The binder covers a helical surface on holo-ACP synthase from Limnobacter, where arginines and lysines border a patch of phenylalanines and small residues. It is a minibinder of 63 residues.

Target sequence: RRHSHNEGKNGDFPSSGLAASLIGPRMLRGVGCDLVSVPRIAKALEQGGARFIARILTPLECAEYERRSAQSQKRGLSFLASRFAVKEAFSKALGTGVGGDFSFQDLSVLNDEKGAPRLVYSDRLNQWVQQHSAVVKISLSDEEDMAMGMVVIDTAINN

Starting binder: PPEIPKFKTEEEARAFFREMRRYYSAMELIDQLREAYANDDDDDEDDVDFVDLFFIIKELNNE

All structures and binding outcomes here are computer predictions, not measurements. Each design mutates the parent sequence, meaning the best binder so far.

Q: The binder's Ala38 grazes the target's Gln47, and its Val51 rests on target Gly48, Arg51 and Phe52. What happens with isoleucine in place of both Ala38 and Val51?

A: The modelled interaction gets much weaker, and no reliable pose emerges. Crowding is plausible, but either mutation could be responsible.

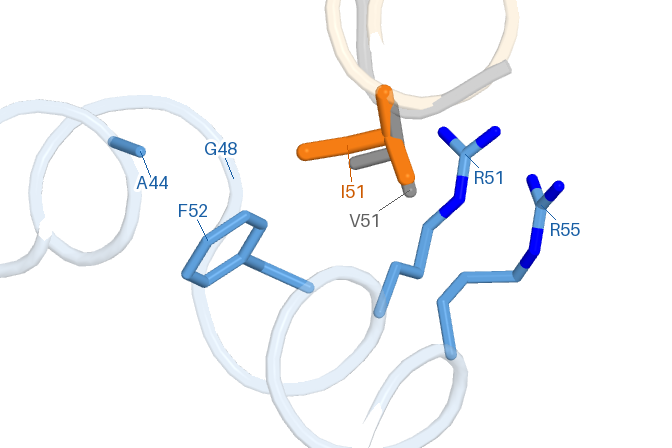
Isoleucine (orange) in place of Val51 (gray), with target residues including Gly48, Arg51 and Phe52 in blue. Dashes in these pictures mark polar contacts in a single prediction; the discussion ignores those that don't recur across predictions.

Q: Phe54, on binder helix 3, lies against target Ala44, Phe52 and Phe84. What about lysine in place of Phe54?

A: This greatly weakens the modelled interaction. The binder has no dependable placement, probably because a charged side chain suits this nonpolar patch poorly.

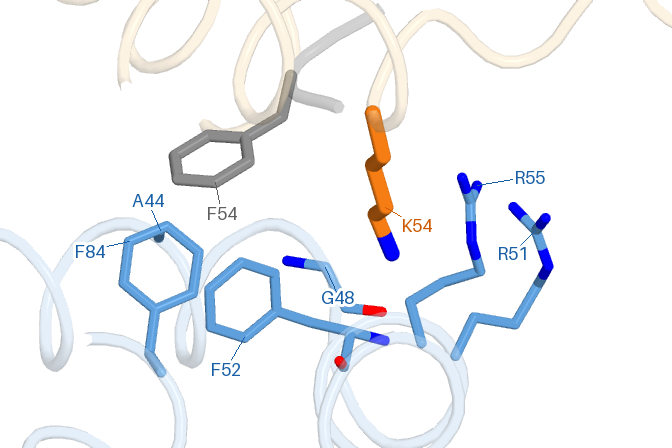
Lysine in place of Phe54, overlaid on the parent pose beside target Ala44, Phe52 and Phe84.

Q: On the same helix, Phe50 covers target Ala44, Gln47 and Gly48. What does alanine in place of Phe50 do?

A: The modelled interaction is far weaker, with the pose uncertain. A methyl group presumably cannot cover the surface that the ring does.

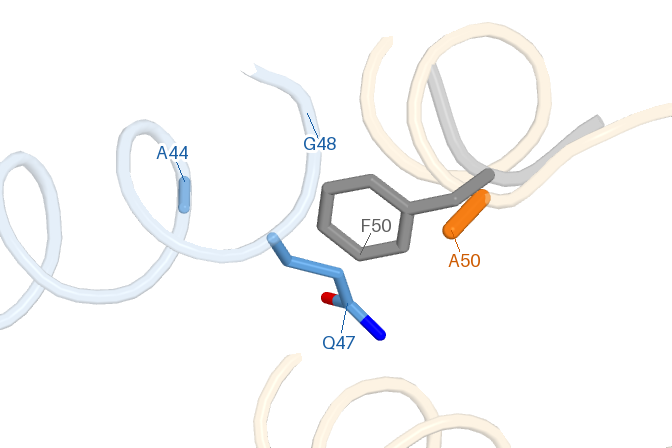
Alanine in place of Phe50, with target Ala44, Gln47 and Gly48.

Q: Binder Tyr37 makes a backbone hydrogen bond with target Gln47, while Val51 sits against target Gly48, Arg51 and Phe52. How does leucine in place of both Tyr37 and Val51 fare?

A: The result is a much weaker modelled interaction. With no trustworthy pose, losing the hydrogen bond and altering the packing both remain possible causes.

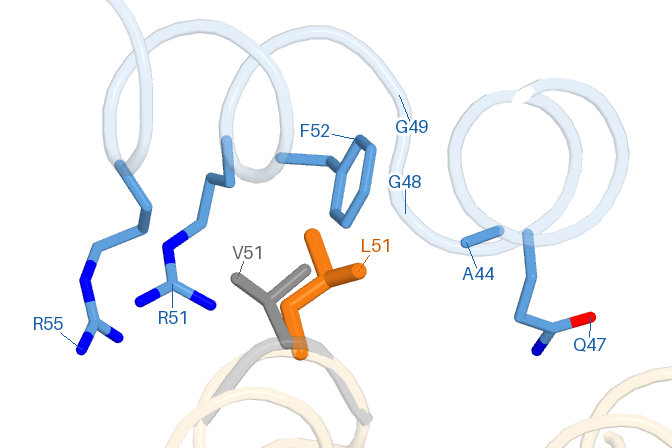
Leucine in place of Val51, overlaid on the parent pose near target Gly48, Arg51 and Phe52.

Q: Binder Asp31 and Asp49 form salt bridges with target Arg40 and Arg51, respectively. What follows from glutamine in place of Asp31 and glutamate in place of Asp49?

A: The modelled interaction weakens sharply, leaving no clear pose. One mutation removes a charge and the other lengthens its reach, so either might disturb an arginine pairing.

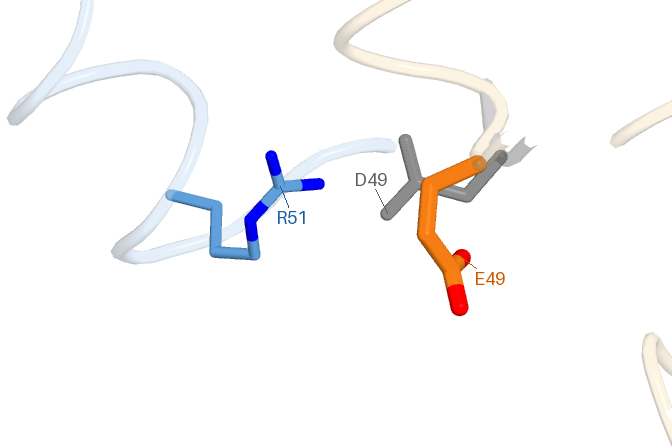
Glutamate in place of Asp49, overlaid on the parent pose beside target Arg51.

Q: Binder Tyr37 and Phe50 both meet target Gln47. What if we put aspartate in place of Tyr37 and leucine in place of Phe50?

A: The modelled interaction becomes far weaker, and the binder cannot be placed reliably. Reduced coverage at position 50 would fit the alanine result, though aspartate may contribute.

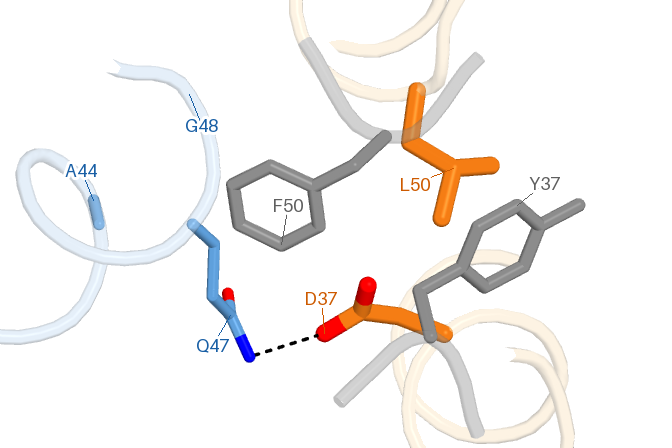
Aspartate in place of Tyr37 and leucine in place of Phe50, with target Ala44, Gln47 and Gly48.

Q: Ala38, on binder helix 2, only brushes target Gln47. What about arginine in place of Ala38?

A: The modelled interaction stays about the same, so the starting binder remains the parent sequence. Arginine also just brushes Gln47, suggesting room at this edge but little to gain.

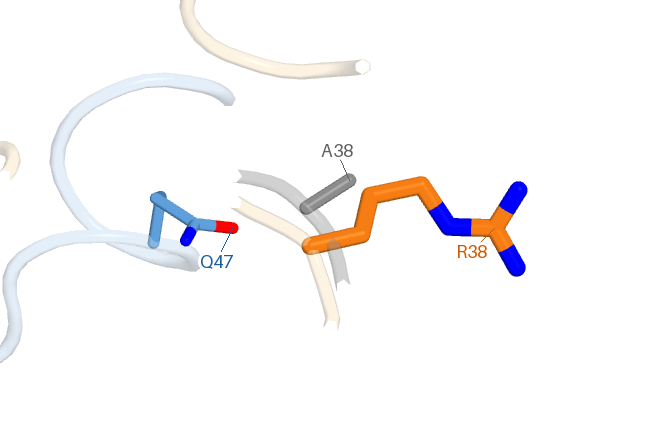
Arginine in place of Ala38, with target Gln47.

Q: Gln32, also on helix 2, has no lasting contact with the target. What does glutamate in place of Gln32 do?

A: The modelled interaction gets stronger, and this design becomes the parent sequence. Glutamate makes no lasting contact either, so contacts do not explain the gain. Longer-range attraction to the positively charged site is one possibility.

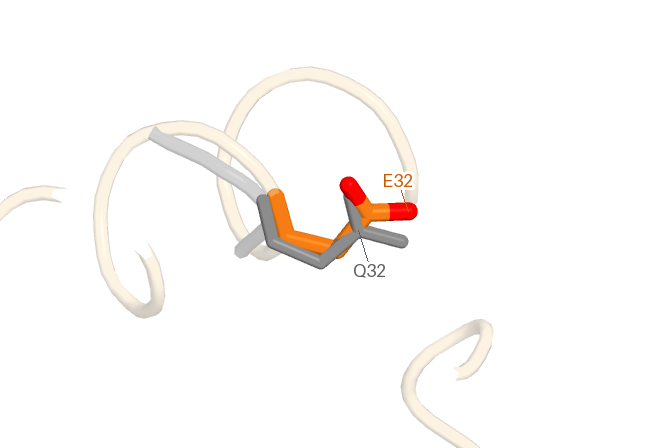
Glutamate in place of Gln32, with no target residue near enough to draw.

Q: Asp49, in a binder loop, pairs with target Arg51, and binder Phe55 nestles against target Phe52, Arg55, Ile56 and Phe84. What comes of tyrosine in place of Asp49 and glutamate in place of Phe55?

A: The modelled interaction is much weaker, with no settled pose. Losing a salt bridge and putting a charge into a largely nonpolar patch could both hurt.

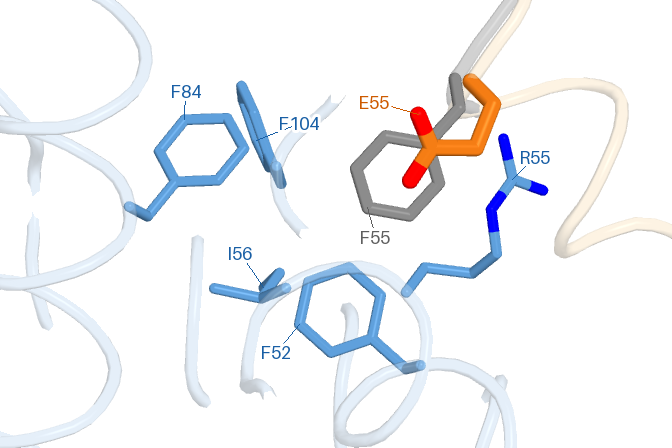
Glutamate in place of Phe55, overlaid on the parent pose near target Phe52, Arg55, Ile56 and Phe84.

Q: Binder Phe54 and Lys58 both lean on target Phe84. How about tryptophan in place of Phe54 and alanine in place of Lys58?

A: The modelled interaction holds level, and neither mutation is kept. Tryptophan retains target Ala44, Phe52 and Phe84 and adds Ile41, while alanine scarcely reaches Phe84. A gain may offset a loss, or both mutations may be neutral.

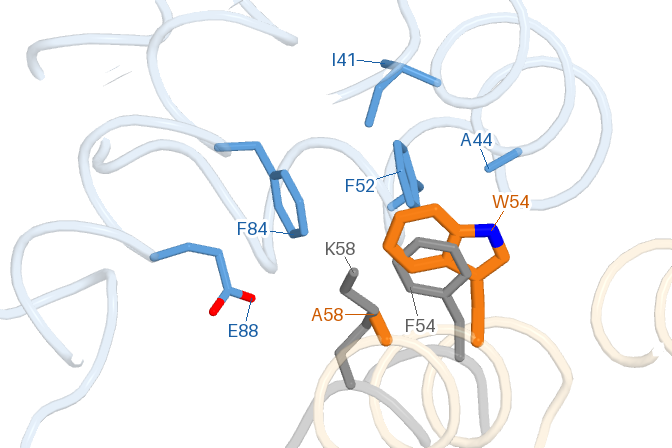
Tryptophan in place of Phe54 and alanine in place of Lys58, with target Ile41, Ala44, Phe52 and Phe84.

Q: Met20, on binder helix 1, makes no regular target contact, while Arg34 on helix 2 lies against target Lys43. What happens with glutamine in place of Met20 and leucine in place of Arg34?

A: The modelled interaction strengthens, and both mutations join the parent sequence. Leucine touches target Lys43 and Ala44, while Gln20 stays out of contact. Binder Ile30 now meets target Arg40, and binder Glu59 pairs with target Arg55. Relieving repulsion beside Lys43 is a likely reason, although neither mutation is tested alone.

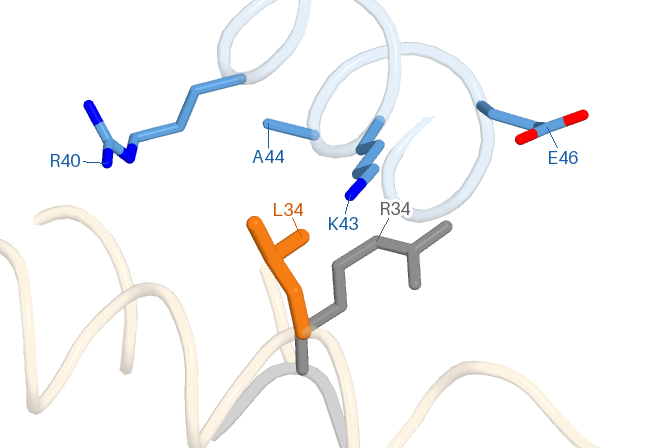
Leucine in place of Arg34, with target Arg40, Lys43 and Ala44.

Q: Binder Phe54 and Phe55 share the target's Phe52 and Phe84. What about threonine in place of Phe54 and glutamine in place of Phe55?

A: Together they make the modelled interaction far weaker, and no credible pose remains. Smaller polar side chains probably cannot replace the packing between rings.

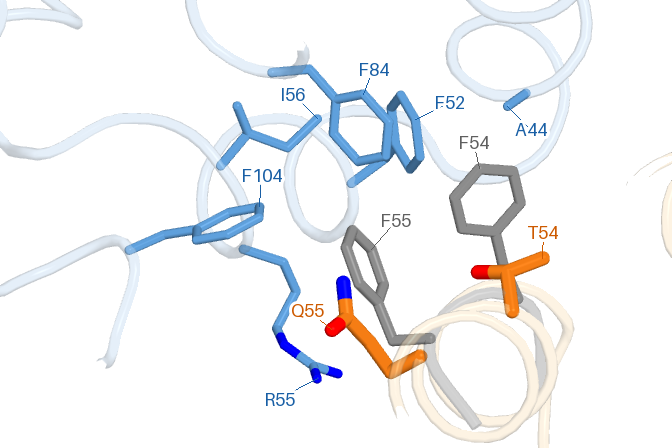
Threonine in place of Phe54 and glutamine in place of Phe55, overlaid on the parent pose near target Phe52 and Phe84.

Q: Binder Leu34 touches target Lys43 and Ala44, and binder Asp52 bridges target Arg51 and Arg55. What follows from tryptophan in place of Leu34 and leucine in place of Asp52?

A: The modelled interaction weakens greatly. The binder shifts, bringing tryptophan to target Phe84 and leucine to target Gln47. Added bulk and lost salt bridges may each help dislodge it.

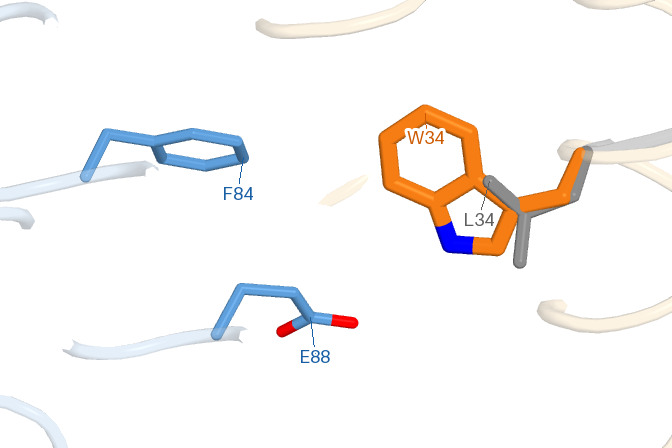
Tryptophan in place of Leu34 near target Phe84 and Glu88, with the parent overlaid on the new pose.

Q: Arg21, on binder helix 1, has no persistent target contact, and binder Tyr37 now rests on target Gln47. How do leucine in place of Arg21 and alanine in place of Tyr37 fare?

A: The modelled interaction gets stronger, giving a new parent sequence. Alanine still touches Gln47, so the ring seems dispensable, and Leu21 stays clear of the target. The contacts leave the gain unexplained, though shedding a positive charge might help.

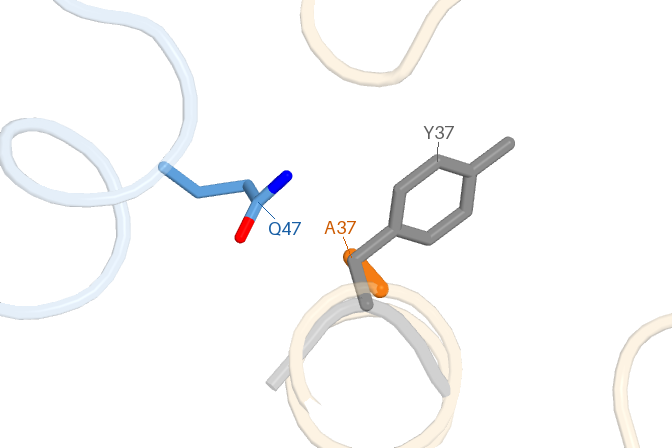
Alanine in place of Tyr37, with target Gln47.

Q: Binder Leu34 still sits against target Lys43 and Ala44. What does tryptophan in place of Leu34 do alone?

A: It leaves the modelled interaction much weaker. Tryptophan keeps Lys43 but loses Ala44, and binder Ile30 comes off target Arg40. The ring appears too bulky for helix 2 to sit closely.

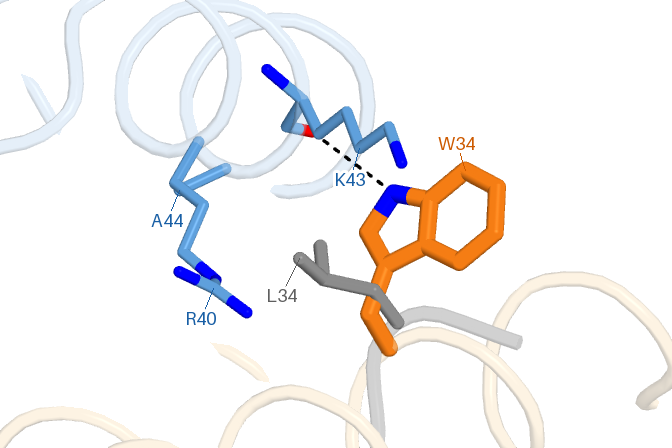
Tryptophan in place of Leu34, with target Arg40, Lys43 and Ala44.

Q: Between them, binder Phe50 and Val51 cover target Ala44, Gln47, Gly48, Arg51 and Phe52. What about alanine in place of both?

A: The modelled interaction is far weaker, and the pose is unresolved. Lost packing is the likely cause, as with alanine at position 50 alone, so this says little about Val51.

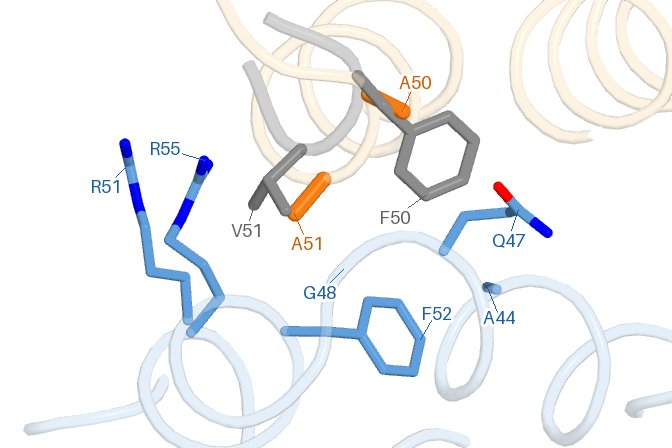
Alanine in place of Phe50 and Val51, with target Ala44, Gly48 and Phe52.

Q: Binder Ala38 skims target Gln47, and binder Phe54 contacts target Ala44, Phe52 and Phe84. What happens with arginine in place of Ala38 and methionine in place of Phe54?

A: The modelled interaction gets much weaker. Methionine misses Phe84, binder Phe55 loses target Ile56, and binder Glu59 loses its salt bridge. Since Arg38 is neutral in an earlier parent sequence and still only skims Gln47, the missing ring is the likelier cause.

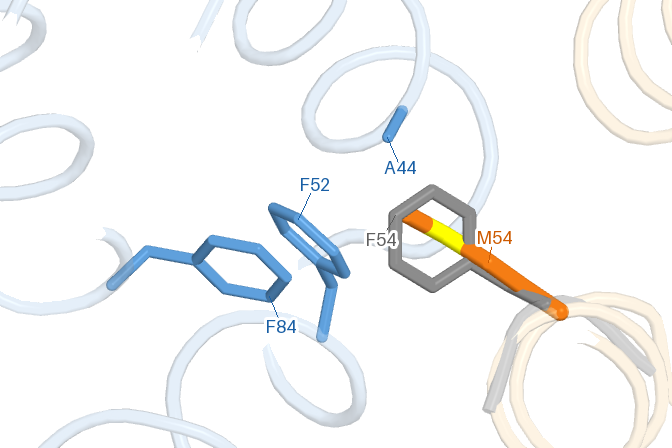
Methionine in place of Phe54, with target Ala44, Phe52 and Phe84.

Q: What about tyrosine in place of Leu34, the binder's contact with target Lys43 and Ala44?

A: The modelled interaction weakens. Tyrosine keeps both contacts and hydrogen-bonds to the backbone of target Arg40, but binder Ile30 loses its hold on that arginine. As with tryptophan, the bulk seems to cost packing nearby.

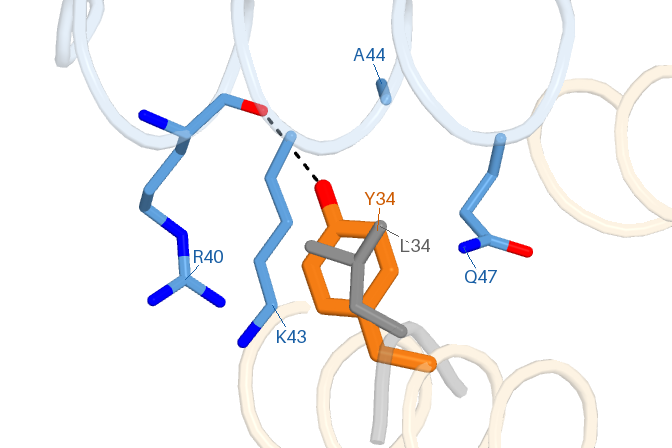
Tyrosine in place of Leu34, with target Arg40, Lys43 and Ala44.

Q: Binder Asp49 pairs with target Arg51, and binder Val51 touches target Gly48, Arg51 and Phe52. What comes of histidine in place of Asp49 and leucine in place of Val51?

A: A weaker modelled interaction results. Histidine touches Arg51 without a salt bridge, and leucine keeps valine's partners, but binder Phe50 and Phe54 both lose target Ala44. The lost charge may matter, or leucine may prop the helix away.

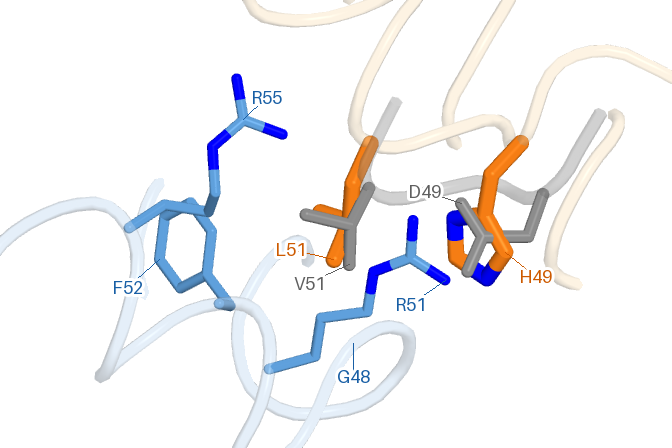
Histidine in place of Asp49 and leucine in place of Val51, with target Gly48, Arg51 and Phe52.

The best design overall carries glutamine in place of Met20, leucine in place of Arg21, glutamate in place of Gln32, leucine in place of Arg34 and alanine in place of Tyr37. Its modelled interaction is far stronger than the starting binder's, and its interface is predicted with confidence.

Final binder: PPEIPKFKTEEEARAFFREQLRYYSAMELIDELLEAAANDDDDDEDDVDFVDLFFIIKELNNE

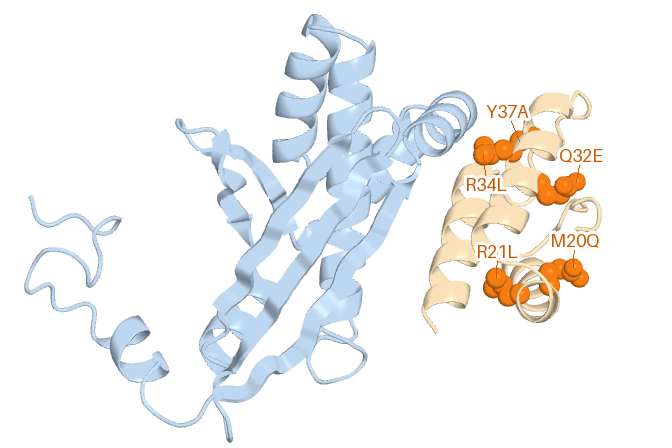
The final complex, with the target pale blue, the binder pale orange and side chains that differ from the start as orange spheres.

The predictions favor a nonpolar core on binder helix 3, with Phe50 and Val51 over target Gly48, and Phe54 and Phe55 against target Phe52 and Phe84. Position 54 appears to need an aromatic ring, with tryptophan tolerated alongside alanine at 58. Compact valine is the safest choice at 51, though it is never changed alone.

Around this core, they favor acidic side chains facing the target's arginines: binder Asp31 at Arg40, Asp49 at Arg51, Asp52 at Arg51 and Arg55, and Glu59 at Arg55. None of these bridges is tested in isolation. On binder helix 2, leucine suits position 34, and alanine suffices at 37. The predictions argue against small or polar replacements for the core phenylalanines, large rings at 34 and, more tentatively, positive charge beside the target's Lys43.